# Antibody edits against a Rhizobiaceae hemerythrin-like domain-containing protein

Target sequence: MDHLALIEEHLAAAERHVADGERHVAHQREIVAKLEGNGSDTATARQLLSTFEEALAWHIADRDRLIREKLDAIR

Starting Fv, with heavy (HC) and light (LC) chains each numbered sequentially: VH: EVQLVESGGGLVQPGGSLRLSCAASGFNVLFHRMHWVRQAPGKGLEWVAAIWHIFGYTYYADSVKGRFTISADTSKNTAYLQMNSLRAEDTAVYYCSRGSFERGFAVWGQGTLVTVSS VL: DIQMTQSPSSLSASVGDRVTITCRASQDNDFPVAWYQQKPGKAPKLLIYSDDKLESGVPSRFSGSRSGTDFTLTISSLQPEDFATYYCQQSTPRSTTFGQGTKVEIK

Predicted starting complex, target first:
Amino acid sequence: MDHLALIEEHLAAAERHVADGERHVAHQREIVAKLEGNGSDTATARQLLSTFEEALAWHIADRDRLIREKLDAIR
Amino acid sequence: EVQLVESGGGLVQPGGSLRLSCAASGFNVLFHRMHWVRQAPGKGLEWVAAIWHIFGYTYYADSVKGRFTISADTSKNTAYLQMNSLRAEDTAVYYCSRGSFERGFAVWGQGTLVTVSS
Amino acid sequence: DIQMTQSPSSLSASVGDRVTITCRASQDNDFPVAWYQQKPGKAPKLLIYSDDKLESGVPSRFSGSRSGTDFTLTISSLQPEDFATYYCQQSTPRSTTFGQGTKVEIK
Repeated sequence: MDHLALIEEHLAAAERHVADGERHVAHQREIVAKLEGNGSDTATARQLLSTFEEALAWHIADRDRLIREKLDAIR
Repeated sequence: EVQLVESGGGLVQPGGSLRLSCAASGFNVLFHRMHWVRQAPGKGLEWVAAIWHIFGYTYYADSVKGRFTISADTSKNTAYLQMNSLRAEDTAVYYCSRGSFERGFAVWGQGTLVTVSS
Repeated sequence: DIQMTQSPSSLSASVGDRVTITCRASQDNDFPVAWYQQKPGKAPKLLIYSDDKLESGVPSRFSGSRSGTDFTLTISSLQPEDFATYYCQQSTPRSTTFGQGTKVEIK
């Protein structure tokens, strides 16, 4: 099995997760802002936003590591 | 007040099964990564499994893949570890913990002892 | 998979000593490292997270640092309550790994 091919496969998945995470965070920030503007309770929406932000940070760290592994694998 | 309480440990024969529970209070297990960490008598800490229930993500150490299953039930605010095909080397105190990627494992239960012996 | 090699496995020290414990990650990466204290019969207690950030309620004599793949826990002036076993941990998005532990004993 080709080590570089495996890294590239994982990197493509990580890049998709980052893109999805960015969309989820942006959308959830809009939801929180709308609830704040209404004077509505934001507790659950803020908890979900915090969760999405943590997941995005996690996916970014994964992508960045895989980019380094790819660069290290190229002779 | 954030608390975790493990239960379900005991004595079991090799090849047997056991289900551990981790009851959480003060937070919702749906949103947080929950972990199982074990410690064999006189030995160090070994990470076993994790679940991030809201996303459906589960992760396992190589030593337990295919034998252990981590799960959660949000209606009971409880995480579980189903342990099958138990071996003597699975003998340990099993802790559950709430942890995050960047903040470490700040909340731990008291542990539950699993003994796998003939 | 990342391996964390912790050293020393044990050490003896006196109250007031400066104590240094080291972990080495098997790969150079940006993933955070945490440090834990554990006393017999108790769950581990988080001391340091994200390499060098002190957990709330932990005395300032504890500090953490990173240099490449080497991570260090330092106790600047050992106190009687600091005799315990210490573990490093590196977390990745997919897994987490603990070092083997360092037992700090009274001399």

All structures and binding outcomes here are computed predictions, not measurements.

## Trial 1

Would HC Y57→W + HC E102→Y tighten or loosen the grip on the target?

Result: Neither, the model suggests, so the starting sequence remains the working design. In CDR-H2, HC Y57 rests on target H59, and the larger tryptophan also reaches H17 and D20. In CDR-H3, HC E102 has no lasting contact, and tyrosine only grazes target E54. Nearby loop residues gain some contacts but lose others with target Q47, T51 and E54, so the changes may cancel.

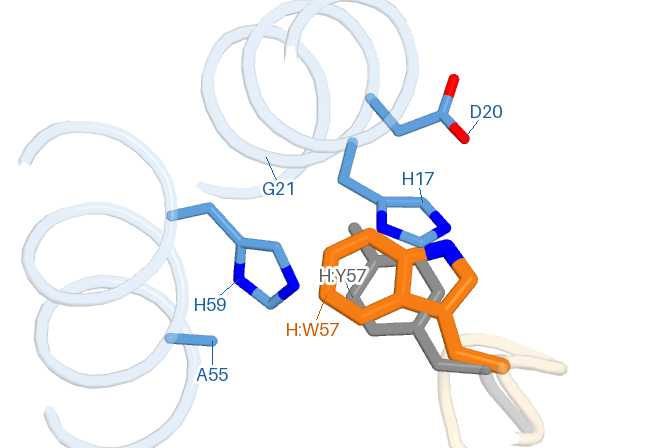
HC Y57→W near target H17, D20 and H59, with the old binder laid onto the new pose (old side chain gray, new orange, target blue). Each close-up shows one of several predicted models, with close polar atoms joined by dashes; the discussion ignores those that don't recur across predictions.

## Trial 2

Is HC F31→P a help, a hindrance, or neither for binding?

Result: A predicted hindrance, and it is dropped. HC F31, in CDR-H1, lies against target Q47 and L48. The proline variant has no reliable pose, so its contacts are unknown. Proline removes the aromatic ring and constrains the backbone, and either could hurt.

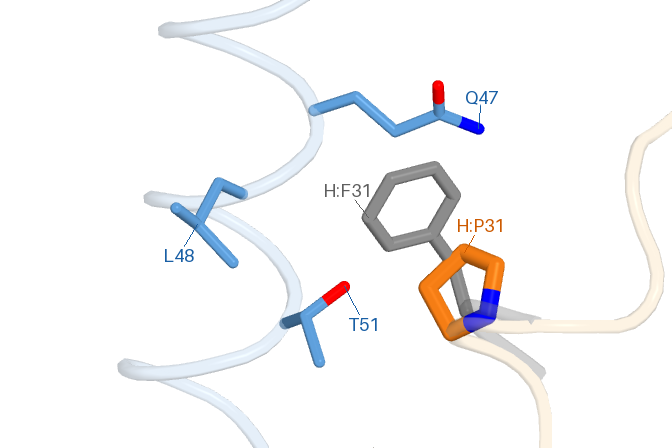
HC F31→P near target Q47, L48 and T51, with the variant laid onto the earlier pose.

## Trial 3

If we introduce HC F55→V + LC R94→Q, should we expect the binder to improve?

Result: No, expect a decline, and neither edit is kept. HC F55, in CDR-H2, covers target T51, F52 and A55, while LC R94, in CDR-L3, forms a salt bridge with target D62. Valine offers less hydrophobic surface and glutamine has no charge, but the variant cannot be placed with confidence and neither edit can be singled out.

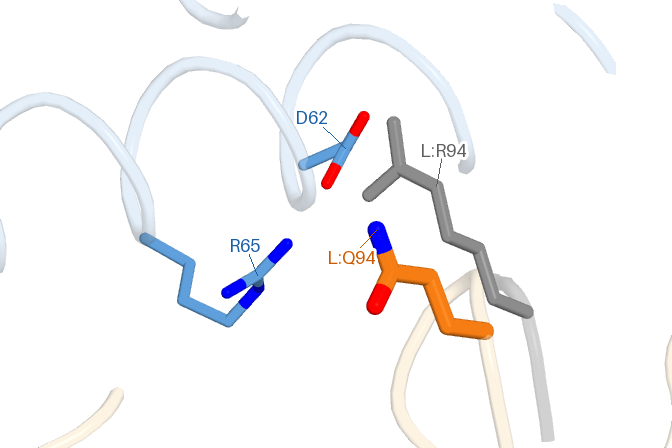
LC R94→Q near target D62 and R65.

## Trial 4

Would LC F31→L strengthen or weaken the hold on the target?

Result: Strengthen it, by prediction, and the edit joins the working design. In CDR-L1, phenylalanine touches target A61 and R65, whereas leucine keeps only A61. Elsewhere, HC F31 and LC D28 gain backbone hydrogen bonds with target T51 and R68, respectively, and LC S91 meets target W58, although HC Y57 eases away from target H59. The smaller hydrophobic side chain may let the surrounding loops settle better.

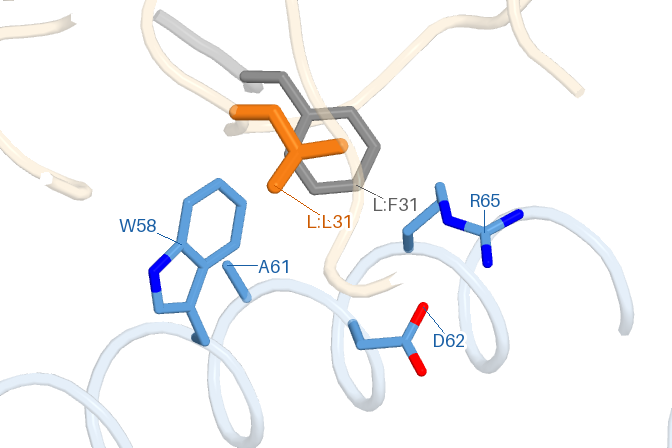
LC F31→L near target W58, A61, D62 and R65.

## Trial 5

What is the verdict on LC T92→V + LC R94→Q: help, hindrance, or neither?

Result: A predicted help, and both CDR-L3 edits are carried forward. LC T92 only brushes target W58, while the similarly sized but nonpolar valine presses against target R65. LC R94 pairs with target D62 but also sits near the positive R65, and glutamine touches both only lightly. LC Q27 gains contact with target R65 too. Less repulsion and better packing may outweigh the lost salt bridge, though the two edits' shares are unknown.

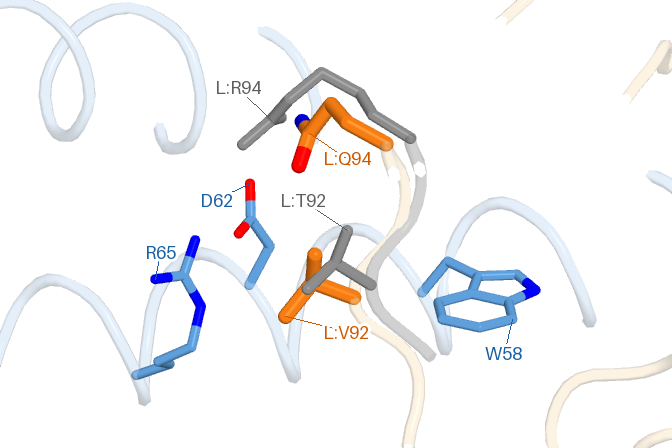
LC T92→V + LC R94→Q near target W58, D62 and R65.

## Trial 6

With HC Y57→W alone, should we expect a better binder?

Result: Yes, improvement is expected, and the working design takes it on. HC Y57 now only skims target H59, whereas tryptophan's broad ring spans H17, A55 and H59, plausibly filling underused space. HC I54, LC I2 and LC P93 gain contact with target L48, R65 and H59, respectively, while LC D28 loses its backbone hydrogen bond with target R68. The neutral outcome in trial 1 could reflect the accompanying HC E102→Y or the earlier light chain.

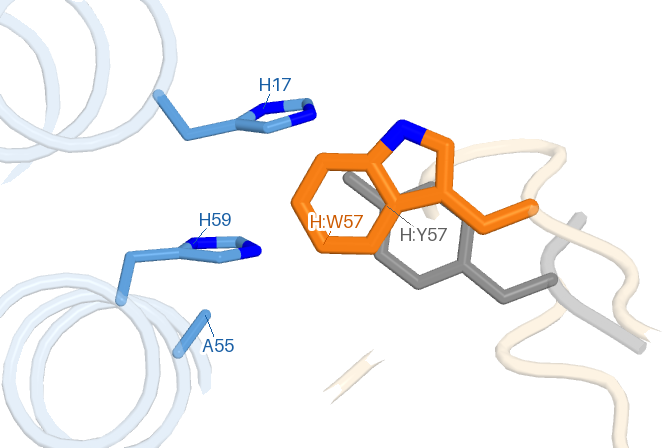
HC Y57→W near target H17, A55 and H59.

## Trial 7

Would LC D28→Q tighten or loosen the grip?

Result: Neither, likely, so the working design keeps aspartate. LC D28, in CDR-L1, forms a salt bridge with target R68. Glutamine instead lies against that arginine and makes a backbone hydrogen bond with it, while LC D30 loses its own bridge to it. The neutral contacts seem to roughly compensate for the charged ones.

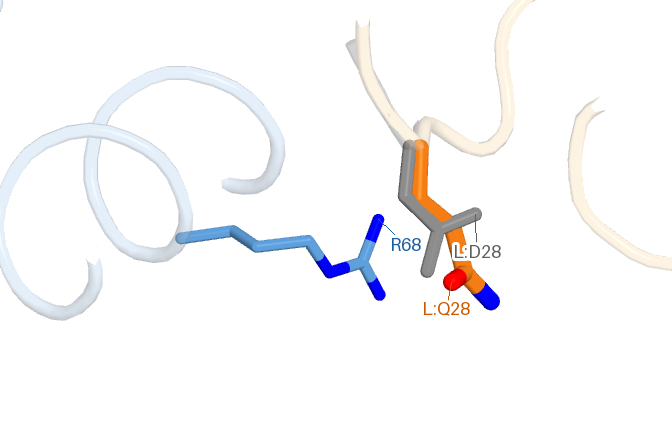
LC D28→Q near target R68.

## Trial 8

Does HC S100→Y help binding, hinder it, or do neither?

Result: It hinders it greatly in the model and is set aside. HC S100, in CDR-H3, lightly touches target E54 and W58, and tyrosine only grazes E54. HC W57 loses target A55, and LC Q27 and LC D30 lose polar links to target R65 and R68. The added bulk may disturb the loop and the fit of both chains.

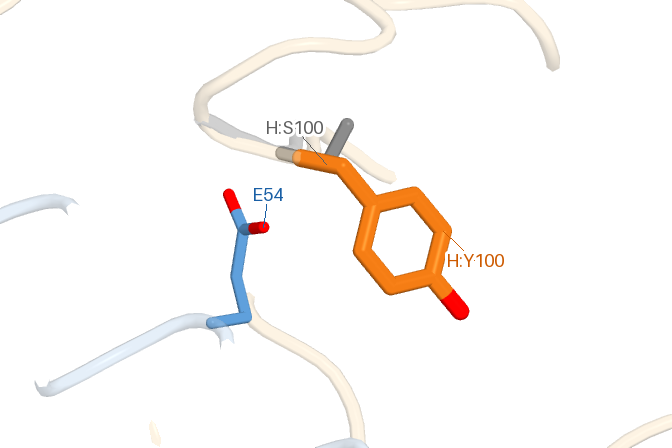
HC S100→Y near target E54.

## Trial 9

If we make HC R33→Y + HC F55→V, should binding improve?

Result: No, expect a steep decline, and both are discarded. At HC 33, in CDR-H1, tyrosine keeps arginine's contact with target W58 and adds a hydrogen bond to H59. HC V55 keeps target F52 and picks up H24, but gives up T51 and A55. HC W52 trades target E54 and W58 for F52. Both trials containing HC F55→V fare worse, which hints that the ring matters, but neither isolates it.

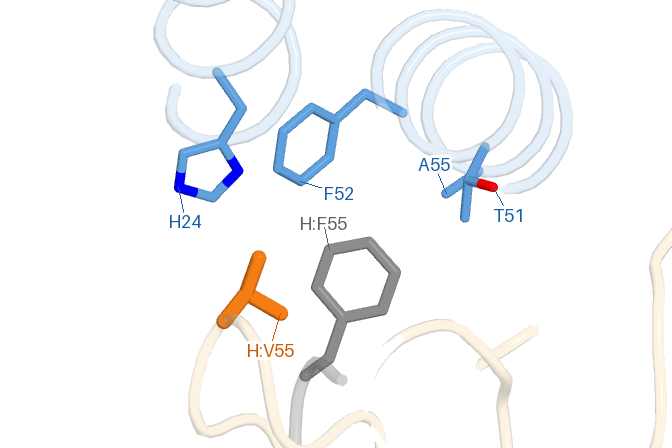
HC F55→V near target H24, T51, F52 and A55.

## Trial 10

Would LC V92→P firm up or loosen the hold on the target?

Result: Loosen it, by prediction, so valine stays. LC V92 sits against target R65, while proline makes only glancing contact with W58, D62 and R65. Neighboring LC S91 swaps its packing on target W58 for a backbone hydrogen bond. Proline may reshape CDR-L3 at the expense of close packing.

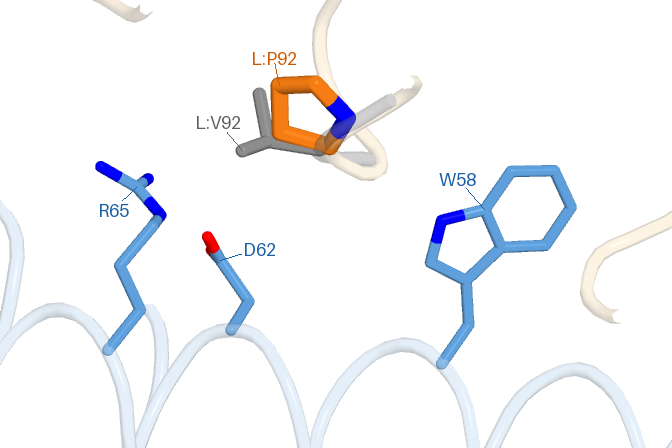
LC V92→P near target W58, D62 and R65.

## Trial 11

How should we judge HC G99→P + LC L31→S: help, hindrance, or neither?

Result: A major predicted hindrance, and neither is adopted. HC 99 has no steady target contact as glycine or proline, though proline could strain CDR-H3. LC L31 rests on target A61, which the small, polar serine scarcely reaches. LC D30 comes near the like-charged target D64, and some packing on target A55, H59 and R65 disappears. Either edit could be responsible.

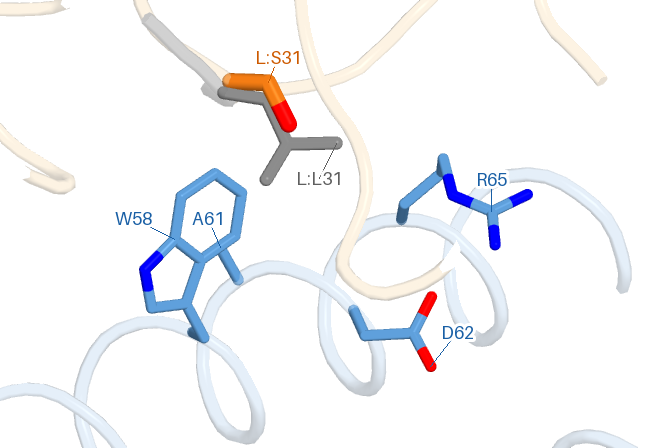
LC L31→S near target W58, A61, D62 and R65.

## Trial 12

Should we expect HC F101→I to improve the binder?

Result: No, expect a sharp decline, so phenylalanine stays. HC F101, in CDR-H3, covers target E54, A57, W58 and A61 and makes a backbone hydrogen bond with E54. Isoleucine retains only W58. The binder shifts, with CDR-H2 gaining target D20 and H24 contacts while HC F31 loses target Q47 and T51. The broad, flat ring appears to anchor the pose.

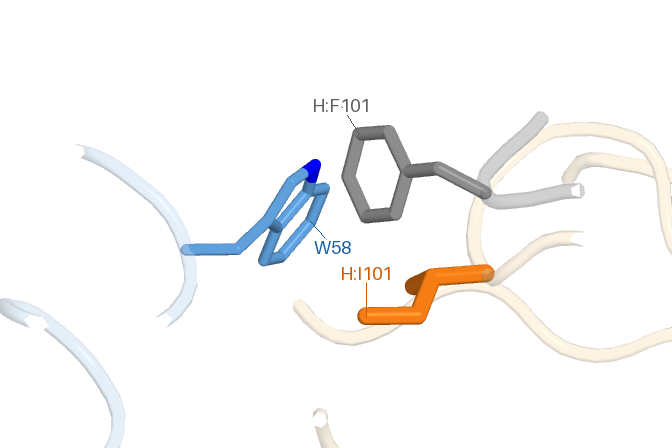
HC F101→I near target W58, with the old binder laid onto the new pose.

## Trial 13

Would HC S100→N + HC F101→L tighten or loosen the grip?

Result: Loosen it greatly, the model says, and the pair is dropped. Asparagine loses serine's faint contacts with target E54 and W58. Leucine keeps only target W58 from phenylalanine's wide patch, and the binder again slides toward target D20 and H24. The resemblance to trial 12 suggests that an aliphatic side chain cannot replace this ring, though asparagine may contribute.

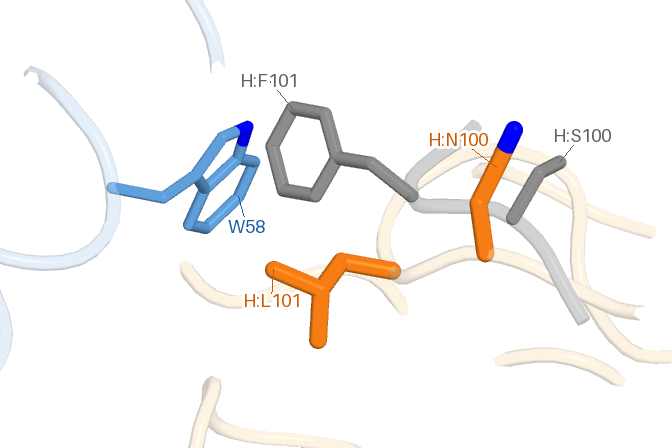
HC S100→N + HC F101→L near target W58, with the old binder laid onto the new pose.

## Trial 14

Is HC F31→Y a help, a hindrance, or neither?

Result: Neither, really, in the model, and the working design is unchanged. Tyrosine preserves phenylalanine's contact with target Q47 and the backbone hydrogen bond with T51, but loses L48. Taken with the proline result, this suggests that an aromatic ring suits the site and a hydroxyl adds little.

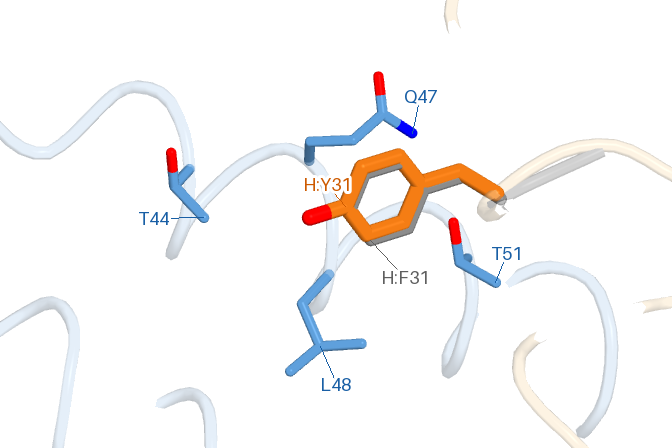
HC F31→Y near target T44, Q47, L48 and T51.

## Trial 15

If we introduce LC P93→Y, should we expect improvement?

Result: No, expect a decline, so proline is retained. Both side chains touch target W58, H59 and D62 from CDR-L3, so the local contacts do not explain the difference. LC D28 regains a backbone hydrogen bond with target R68, but HC I54, HC W57 and LC I2 each lose a contact. Proline's compact, rigid ring may support the wider fit.

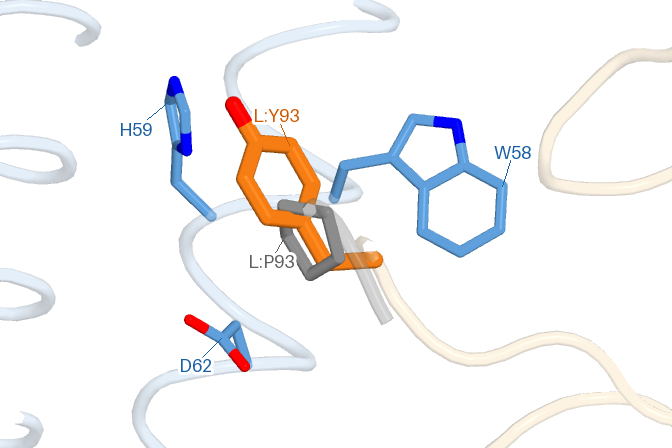
LC P93→Y near target W58, H59 and D62.

## Trial 16

Would LC N29→W strengthen or weaken the hold on the target?

Result: Weaken it severely, by prediction, and it is left out. LC N29, in CDR-L1, lies against target R65, and tryptophan reaches R68 as well. However, LC I2 and LC Q27 lose their contacts with target R65, and HC F101 loses its packing on target E54. Although tryptophan often stacks well with arginine, here it may crowd out other partners.

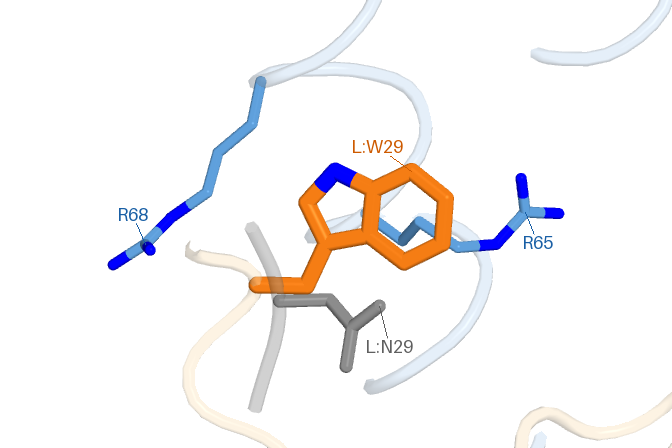
LC N29→W near target R65 and R68.

## The final design

The best design carries HC Y57→W + LC F31→L + LC T92→V + LC R94→Q. It is predicted to bind far better than the start, with a confidently modelled interface.

Final sequence: VH: EVQLVESGGGLVQPGGSLRLSCAASGFNVLFHRMHWVRQAPGKGLEWVAAIWHIFGWTYYADSVKGRFTISADTSKNTAYLQMNSLRAEDTAVYYCSRGSFERGFAVWGQGTLVTVSS VL: DIQMTQSPSSLSASVGDRVTITCRASQDNDLPVAWYQQKPGKAPKLLIYSDDKLESGVPSRFSGSRSGTDFTLTISSLQPEDFATYYCQQSVPQSTTFGQGTKVEIK

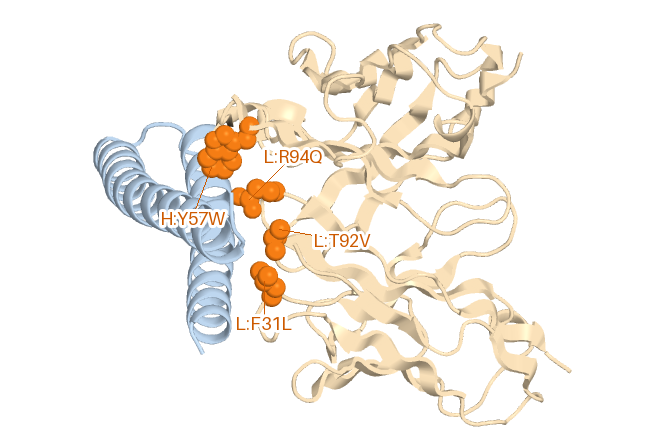
The final complex, with the target pale blue, the binder pale orange and side chains that differ from the start as orange spheres.

## What does this target want from a binder?

The predictions favor aromatic cover along the target's helical surface. HC F101 appears to anchor the area around target W58, supported by HC R33, HC W52, LC S91 and LC P93. Phenylalanine or tyrosine suits HC 31 beside target Q47, HC F55 covers target T51, F52 and A55, and tryptophan at HC 57 reaches target H17 and H59.

Near target A61 and R65, they favor more compact side chains: leucine at LC 31, asparagine at LC 29, and valine at LC 92 together with neutral glutamine at LC 94. LC D28 and LC D30 pair with target R68, although glutamine does about as well at LC 28.

They argue against losing the ring at HC 101, adding bulky aromatics at HC 100, LC 29 or LC 93, and placing proline at HC 31 or LC 92. A new contact seems worthwhile only when the rest of the interface stays well seated.